# Fitting a nanobody to an acylphosphatase

An arginine projects from a helix of the target, an acylphosphatase from the Parcubacteria group, placing a positive charge beside a stretch of exposed hydrophobic side chains. The binder covering this site is a nanobody (VHH). All structures and outcomes here are computer predictions, with nothing measured in the lab.

Target sequence: MRASILISGKVQGVFFRVSGLSLAQRFGLKCITKNKSDGTVQFIVGGEGINIEKFISWCNGGPPLAKVINVEVTWLNSLPKTDRSQAEK

Starting nanobody: QVQLVESGGGLVQAGGTLKLSCAASGSISEDSFLAWYRQAPGKQRELVASIEGDGDTDYADSVKGRFTISKDNAENTLYLRMNSLKPEDTAVYYCKAFDFREFDINEYWGQGTQVTVSS

Predicted structure:
């Protein structure tokens, strides 16, 4: 399974990304992370769904210096390839 | 395989400057997250600074404005420039890399370099 996680708040400059990578490794998750220009932090995680859910739960609080306002999750592993009939969903 | 080797530690008086280097033996991706940690005697290892492949950086509050993390992808080397050193900066400094070339997070640590700041 794969998920895209977008985190808003006081979340850049507080070790969110490196802390998330450490946690993802402990959960056996594949992980890419990025600071976005709009001030959000993105994680893209892949692995077992139960471990992805644990990772998402951590994102709601983040590392000690973070102040998380919102966590937006998009699950990617069941998204169909775009064609005309599926692009209208 | 990646091996990380730190250098540049030593004894310095308070107010002094040191530049730590961490050379990677082997190839790491440009997307890799690189970080400096430190551990003082009897304390837990703590994050000091981190840098991502696009150059975004994070710093511990205790070092902001004094320390600068940087990297040189061509030399496969991570740096930490430490200015205005204080006795509380005394610690073993470790570099760490997260590498993503095989879709798994591979974590690598250096052996550490001692920094001692005398008052």
């Amino acid at each position: 399974m794969r998920a895209s996680i977008l985190i808003s708040g006081k979340v850049q400059g507080v070790f969110f990304r490196v802390s998330g990578l450490s946690l993802a490794q402990r959960f056996g998750l594949k992980c890419i992370t990025k600071n976005k220009s709009d001030g959000t932090v993105q994680f893209i995680v892949g692995g077992e769904g139960i471990n992805i859910e644990k990772f998402i739960s951590w994102c709601n609080g983040g590392p000690p210096l973070a102040k998380v306002i919102n966590v937006e999750v998009t699950w990617l592993n069941s998204l169909p390839k775009t064609d005309r009939s599926q692009a209208e969903k | 395989q990646v091996q990380l080797v730190e250098s540049g530690g030593g004894l310095v008086q308070a107010g002094g400057t040191l530049k730590l280097s961490c050379a990677a033996s082997g190839s790491i991706s440009e997307d890799s997250f690189l970080a400096w940690y430190r551990q003082a005697p009897g304390k837990q290892r703590e994050l000091v600074a981190s840098i991502e492949g696009d150059g975004d950086t994070d710093y511990a509050d205790s070092v902001k404005g004094r320390f600068t993390i940087s990297k040189d992808n061509a030399e496969n080397t991570l740096y930490l420039r430490m200015n205005s050193l204080k006795p509380e900066d005394t610690a073993v400094y470790y570099c760490k890399a997260f590498d993503f070339r095989e879709f798994d997070i591979n974590e690598y640590w250096g052996q550490g370099t001692q920094v001692t700041v005398s008052s």

Numbering is sequential along each chain, not an antibody scheme. Initially, the nanobody's CDR2 faces the target's Phe15 and Arg17, while CDR3 covers the helix around the target's Leu21 and reaches the strand at Lys30. Each design is built from, and compared with, the best so far: the current lead.

## 1. Glu52Asp and Asn106Thr

These replacements bring a predicted gain and become the current lead. In CDR2, the shorter Asp52 keeps glutamate's salt bridge and packing with the target's Arg17. CDR3 position 106 makes no steady contact before or after, so the contacts don't explain the improvement.

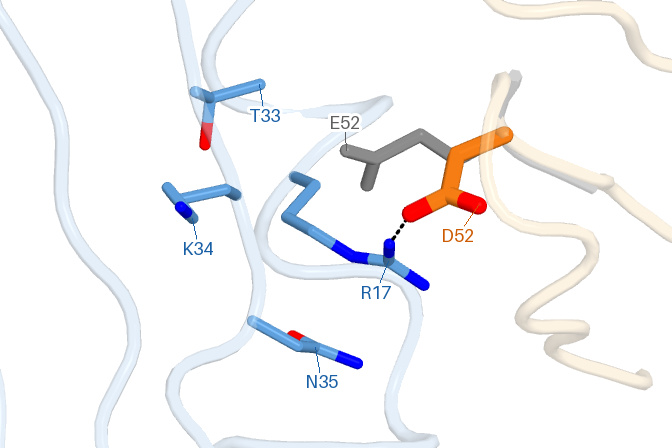
Glu52Asp near the target's Arg17 and Thr33, with the old side chain gray, the new one orange and target residues blue. The close-ups each come from a single predicted structure, whose polar contacts are dashed; the discussion ignores those that don't recur across predictions.

## 2. Ser50Glu and Asp58Asn

Predicted binding is far weaker, and the model cannot place the nanobody reliably. In the lead's CDR2, Ser50 sits against the target's Phe15 and Val18. Asp58 touches target Gly13 and Phe15, hydrogen-bonds to the Phe15 backbone and pairs with Arg17. Losing that charge or crowding position 50 could each be responsible.

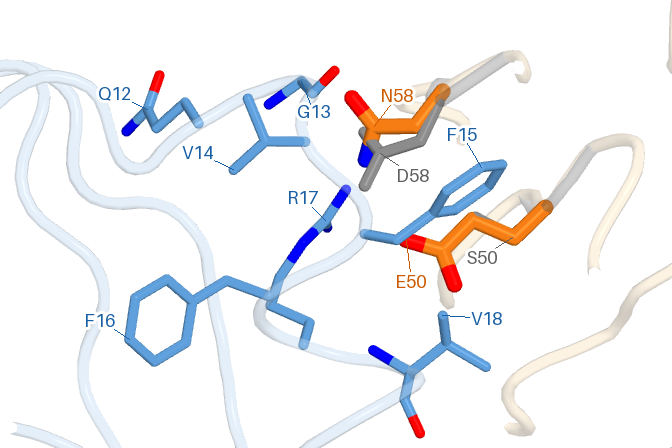
Asp58Asn and Ser50Glu laid onto the earlier pose, near the target's Phe15, Arg17 and Val18.

## 3. Asp58Leu

Alone, this replacement produces a large predicted loss, with no dependable pose. Leucine is close to aspartate in size but can neither hydrogen-bond to the target's Phe15 backbone nor pair with Arg17. Those polar interactions probably help anchor CDR2.

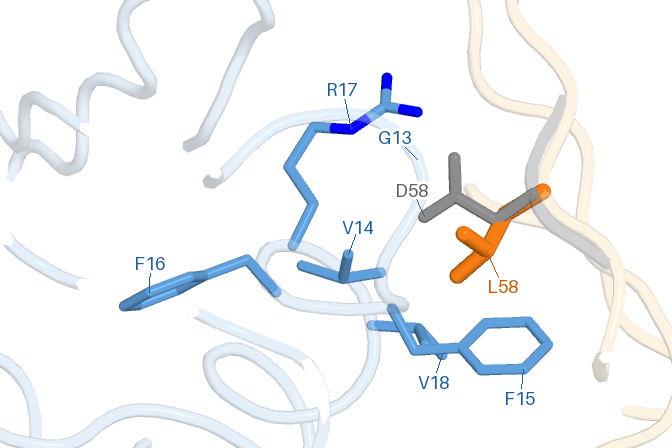
Asp58Leu laid onto the earlier pose, beside the target's Phe15 and Arg17.

## 4. Ala35Val and Ser50Glu

This design scores below the current lead. Val35 in CDR1 presses on the target's Val18, which alanine only grazes, and Glu50 adds a salt bridge to target Arg17 while still touching Phe15 and Val18. However, the nanobody's Lys96 loses its hydrogen bond to target Ser22. The extra bulk may shift the fit.

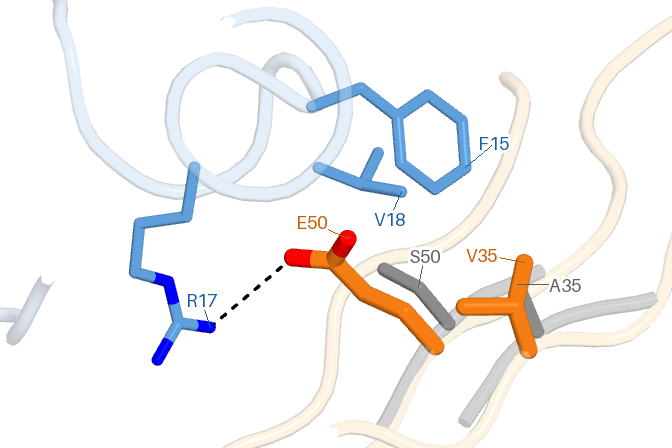
Ser50Glu and Ala35Val with the target's Phe15, Arg17 and Val18.

## 5. Asp56Asn and Phe103Ser

The pair is predicted to be very harmful, leaving the binding geometry uncertain. Asp56 in CDR2 lies just within reach of the target's Arg17 and Asn35. Phe103 in CDR3 rests on target Lys30 and Ile32 and shares a backbone hydrogen bond with Cys31. A charge and a ring disappear together, so their effects can't be separated.

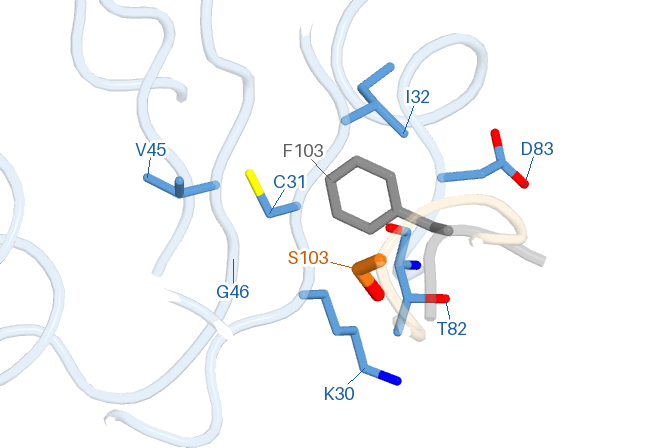
Phe103Ser laid onto the earlier pose, near the target's Lys30, Cys31 and Ile32.

## 6. Ser50Ala and Asp58Gly

The prediction puts this design far behind, without a trustworthy pose. Alanine removes only a hydroxyl beside the target's Phe15 and Val18, whereas glycine removes the whole side chain that engages Arg17 and the Phe15 backbone. Given design 3, losing the nanobody's Asp58 is the likelier cause.

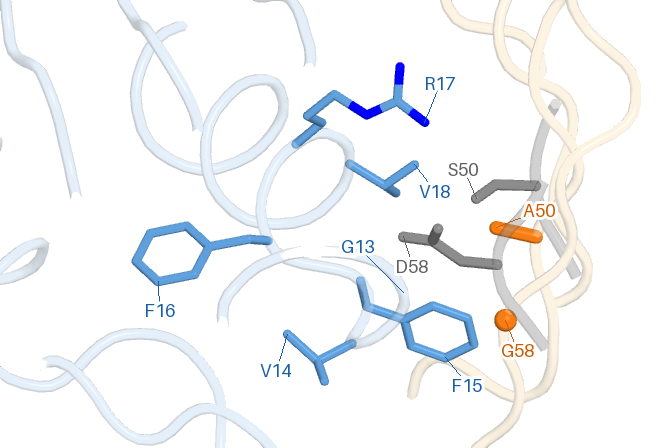
Asp58Gly and Ser50Ala by the target's Phe15, Arg17 and Val18.

## 7. Phe98His and Ile105Phe

Predicted binding is much weaker, and no convincing complex emerges. In the lead's CDR3, Phe98 covers the target's Val18, Leu21 and Ser22, and Ile105 touches target Cys31. Histidine may be too polar for that patch, or phenylalanine too bulky at 105.

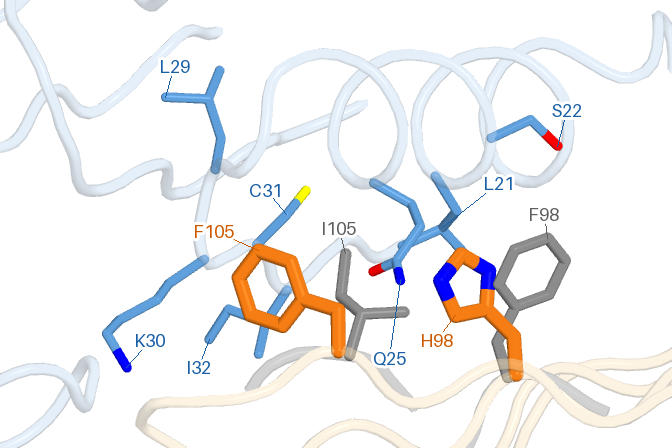
Ile105Phe and Phe98His laid onto the earlier pose, near the target's Leu21, Ser22 and Cys31.

## 8. Asp104Val

This CDR3 replacement comes out ahead in the prediction and becomes the current lead. Aspartate's salt bridge to the target's Lys30 gives way to valine packing against the same lysine. The nanobody's Phe103 leaves Lys30, while its Ile105 gains the target's Leu21 and Ala24. Exposed salt bridges are often worth little, and the loop may simply sit better with valine.

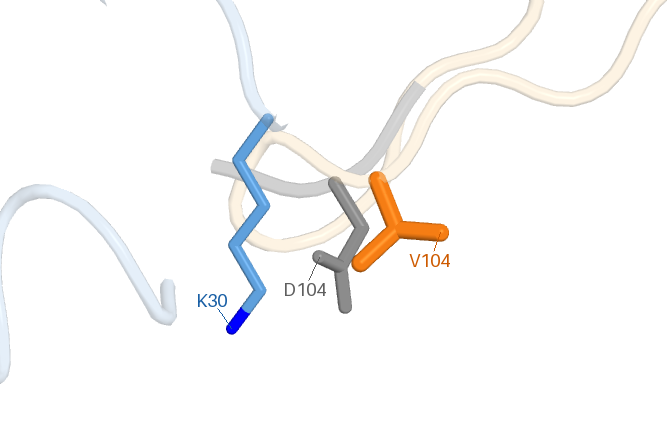
Asp104Val beside the target's Lys30.

## 9. Asp56Trp and Ile105Leu

The result is a large predicted loss. In the current lead, Asp56 pairs with the target's Arg17 and hydrogen-bonds to Asn35; tryptophan merely leans on Asn35. Leu105 keeps target Leu21 and Gln25 but misses Ala24, and several other nanobody contacts rearrange. Either the lost charge or the altered branching could matter.

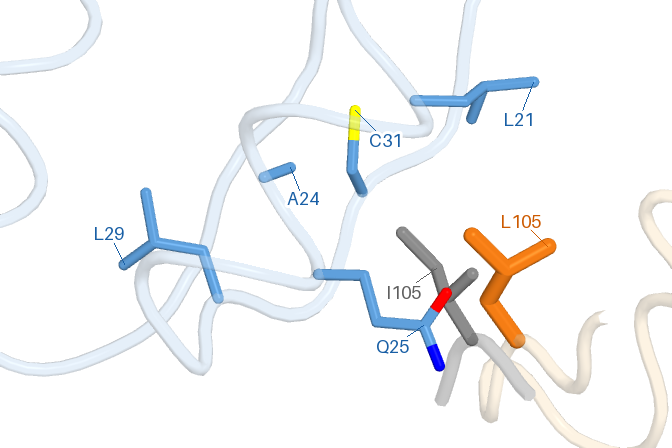
Ile105Leu among the target's Leu21, Ala24 and Gln25.

## 10. Phe33Tyr

Adding this one hydroxyl in CDR1 is predicted to be very harmful. Phe33 contacts the target's Arg17, Val18, Leu21 and Thr33. Tyrosine gains a hydrogen bond to the backbone of target Thr33 but loses Val18, and the nanobody's Ile105 slips off target Ala24. Accommodating the hydroxyl probably displaces a well-seated ring.

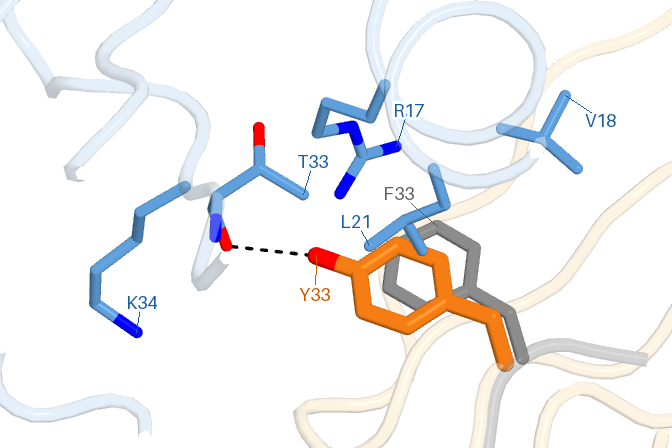
Phe33Tyr with the target's Arg17, Val18, Leu21 and Thr33.

## 11. Asp54Tyr and Phe103Tyr

Predicted binding is about unchanged, so the lead stays. CDR2 position 54 gives up a salt bridge to the target's Lys34 for a glancing touch. Tyr103 retains the backbone bond to target Cys31 and the packing on Ile32, and adds Lys30. Both positions seem tolerant, although opposing effects could cancel.

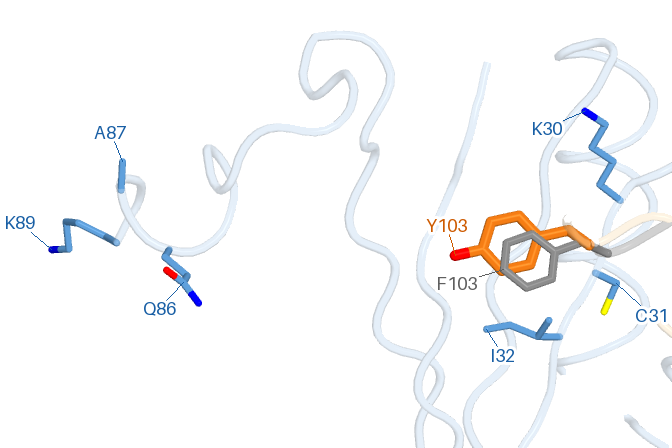
Phe103Tyr near the target's Lys30, Cys31 and Ile32.

## 12. Asp52Arg and Val104Ile

This design scores far below the current lead. Arg52 puts a positive charge next to the target's Arg17, where aspartate forms a salt bridge, and Ile104 has less contact with target Lys30 than valine does. Repulsion is the natural suspect, though it is not isolated here.

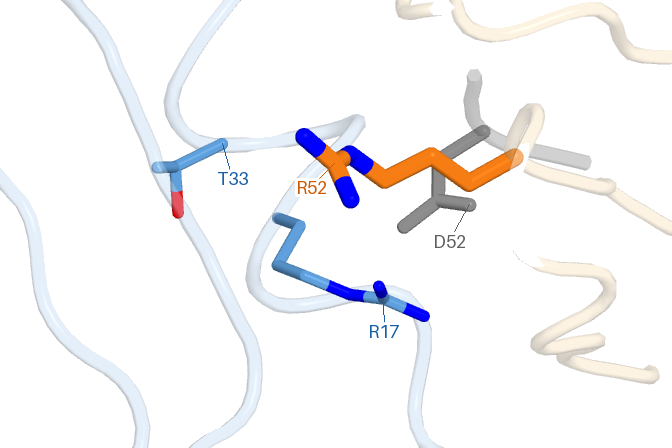
Asp52Arg beside the target's Arg17 and Thr33.

## 13. Tyr59Leu and Phe103Pro

These replacements are predicted to be harmless but no help, and are not kept. CDR2 position 59 only brushes the target's Gly13 and Phe15 either way. Proline, which lacks a backbone NH, loses the hydrogen bond to target Cys31 along with the packing on Ile32. Those contacts appear dispensable here, which shifts suspicion in design 5 toward Asp56Asn.

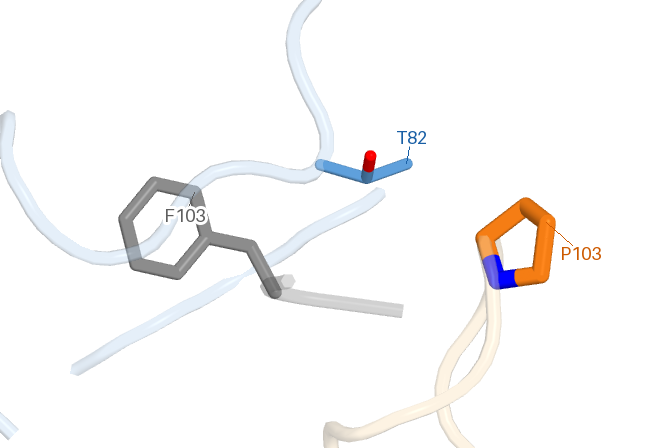
Phe103Pro near the target's Thr82, with the old binder laid onto the new pose.

## 14. Phe98Tyr and Val104Glu

Together these give a predicted loss. Tyr98 keeps the ring's contacts and adds a hydrogen bond to the target's Ser22, while Glu104 restores a salt bridge to target Lys30. Elsewhere, the nanobody's Phe33 loses target Val18 and its Ile105 loses target Ala24. Design 8 suggests that an acid at 104 may be the liability.

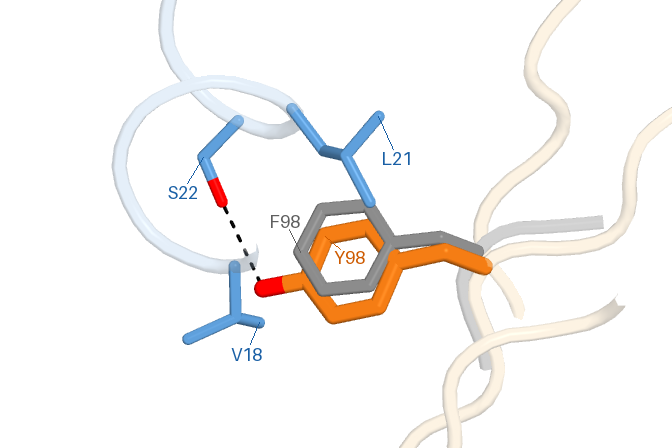
Phe98Tyr over the target's Val18, Leu21 and Ser22.

## 15. Phe100Tyr and Ile105Gln

Predicted binding is weaker than the lead's. In CDR3, Tyr100 stays on the target's Leu21 and adds Ile32. Gln105 abandons isoleucine's packing on target Leu21, Ala24 and Gln25, instead touching Lys30 and hydrogen-bonding to the Leu29 and Cys31 backbone. These polar bonds may not repay the lost hydrophobic cover.

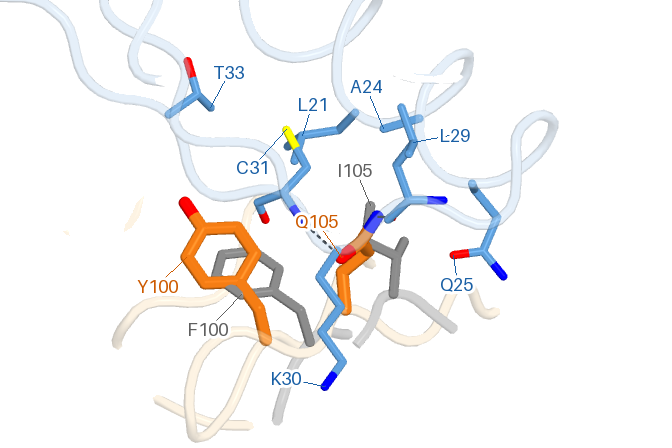
Ile105Gln and Phe100Tyr near the target's Leu21, Ala24, Leu29 and Cys31.

## 16. Asp56Glu and Val104Ser

The design scores level with the current lead, which stands. Glu56 preserves both the salt bridge to the target's Arg17 and the hydrogen bond to Asn35. Ser104 hardly reaches target Lys30, so shedding the acid may matter more there than valine's packing. The nanobody again loses the Phe33 and Ile105 contacts lost in design 14, so those alone cannot explain a drop.

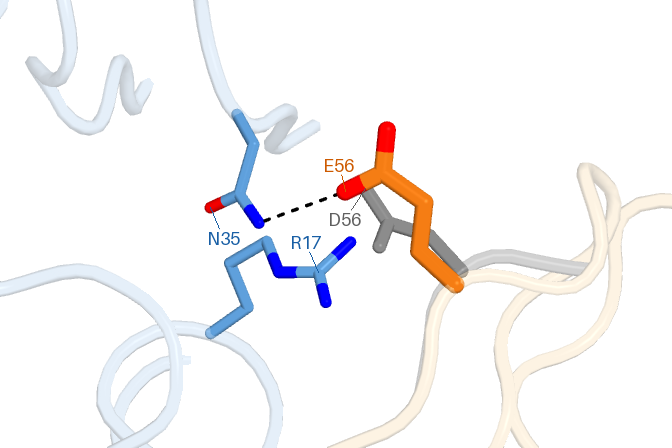
Asp56Glu with the target's Arg17 and Asn35.

## 17. Phe98Tyr and Phe100Ile

This pair delivers a large predicted gain and becomes the current lead. Tyr98 again covers the target's Val18 and Leu21 and hydrogen-bonds to Ser22. Ile100 keeps phenylalanine's contact with target Leu21, and the nanobody's Phe103 returns to target Lys30. Since Tyr98 also appears in the lower-scoring design 14, its partners evidently matter, and neither replacement can take sole credit.

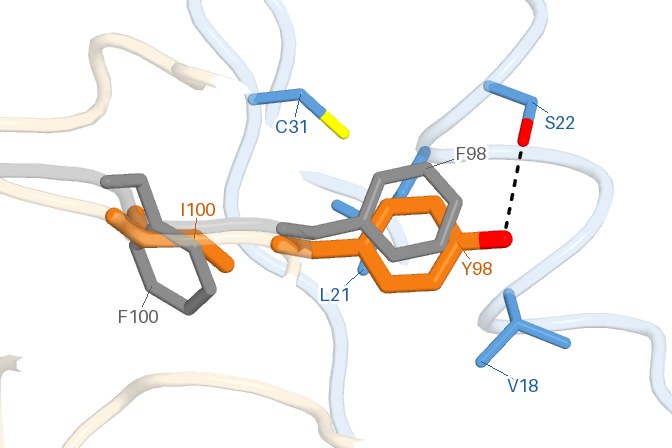
Phe98Tyr and Phe100Ile by the target's Val18, Leu21 and Ser22.

## What this target wants from a binder

Design 17 is the best overall, carrying Glu52Asp, Phe98Tyr, Phe100Ile, Asp104Val and Asn106Thr. Its modelled interface is confident, and its predicted binding is far stronger than the starting nanobody's.

Final nanobody: QVQLVESGGGLVQAGGTLKLSCAASGSISEDSFLAWYRQAPGKQRELVASIDGDGDTDYADSVKGRFTISKDNAENTLYLRMNSLKPEDTAVYYCKAYDIREFVITEYWGQGTQVTVSS

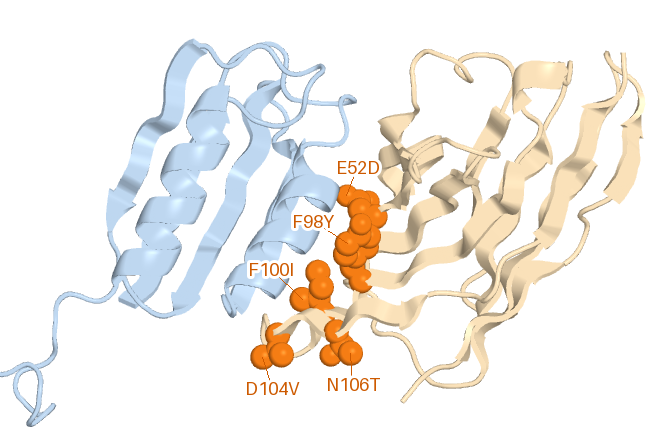
The final complex, with the target pale blue, the nanobody pale orange and side chains that differ from the start as orange spheres.

The predictions favor acids around the target's Arg17. Keep the nanobody's Asp58, which also bonds to the target's Phe15 backbone, Asp52, and either acid at 56, though that last contact is not steady in every model. Every design removing one of these charges scores far lower, but only position 58 is tested alone.

They also favor snug hydrophobic cover over the target's Phe15, Val18 and Leu21, supplied by the nanobody's Phe33, framework Leu47, small Ser50, Ile105 and the Tyr98 and Ile100 pair. Near the target's Lys30, a neutral residue at nanobody position 104 looks preferable, while 103 seems flexible.

Avoid a positive charge facing the target's Arg17, a hydroxyl on the nanobody's Phe33, and extra bulk at its positions 35 and 50 together. On this surface, an added hydrogen bond or salt bridge does not by itself mean stronger predicted binding.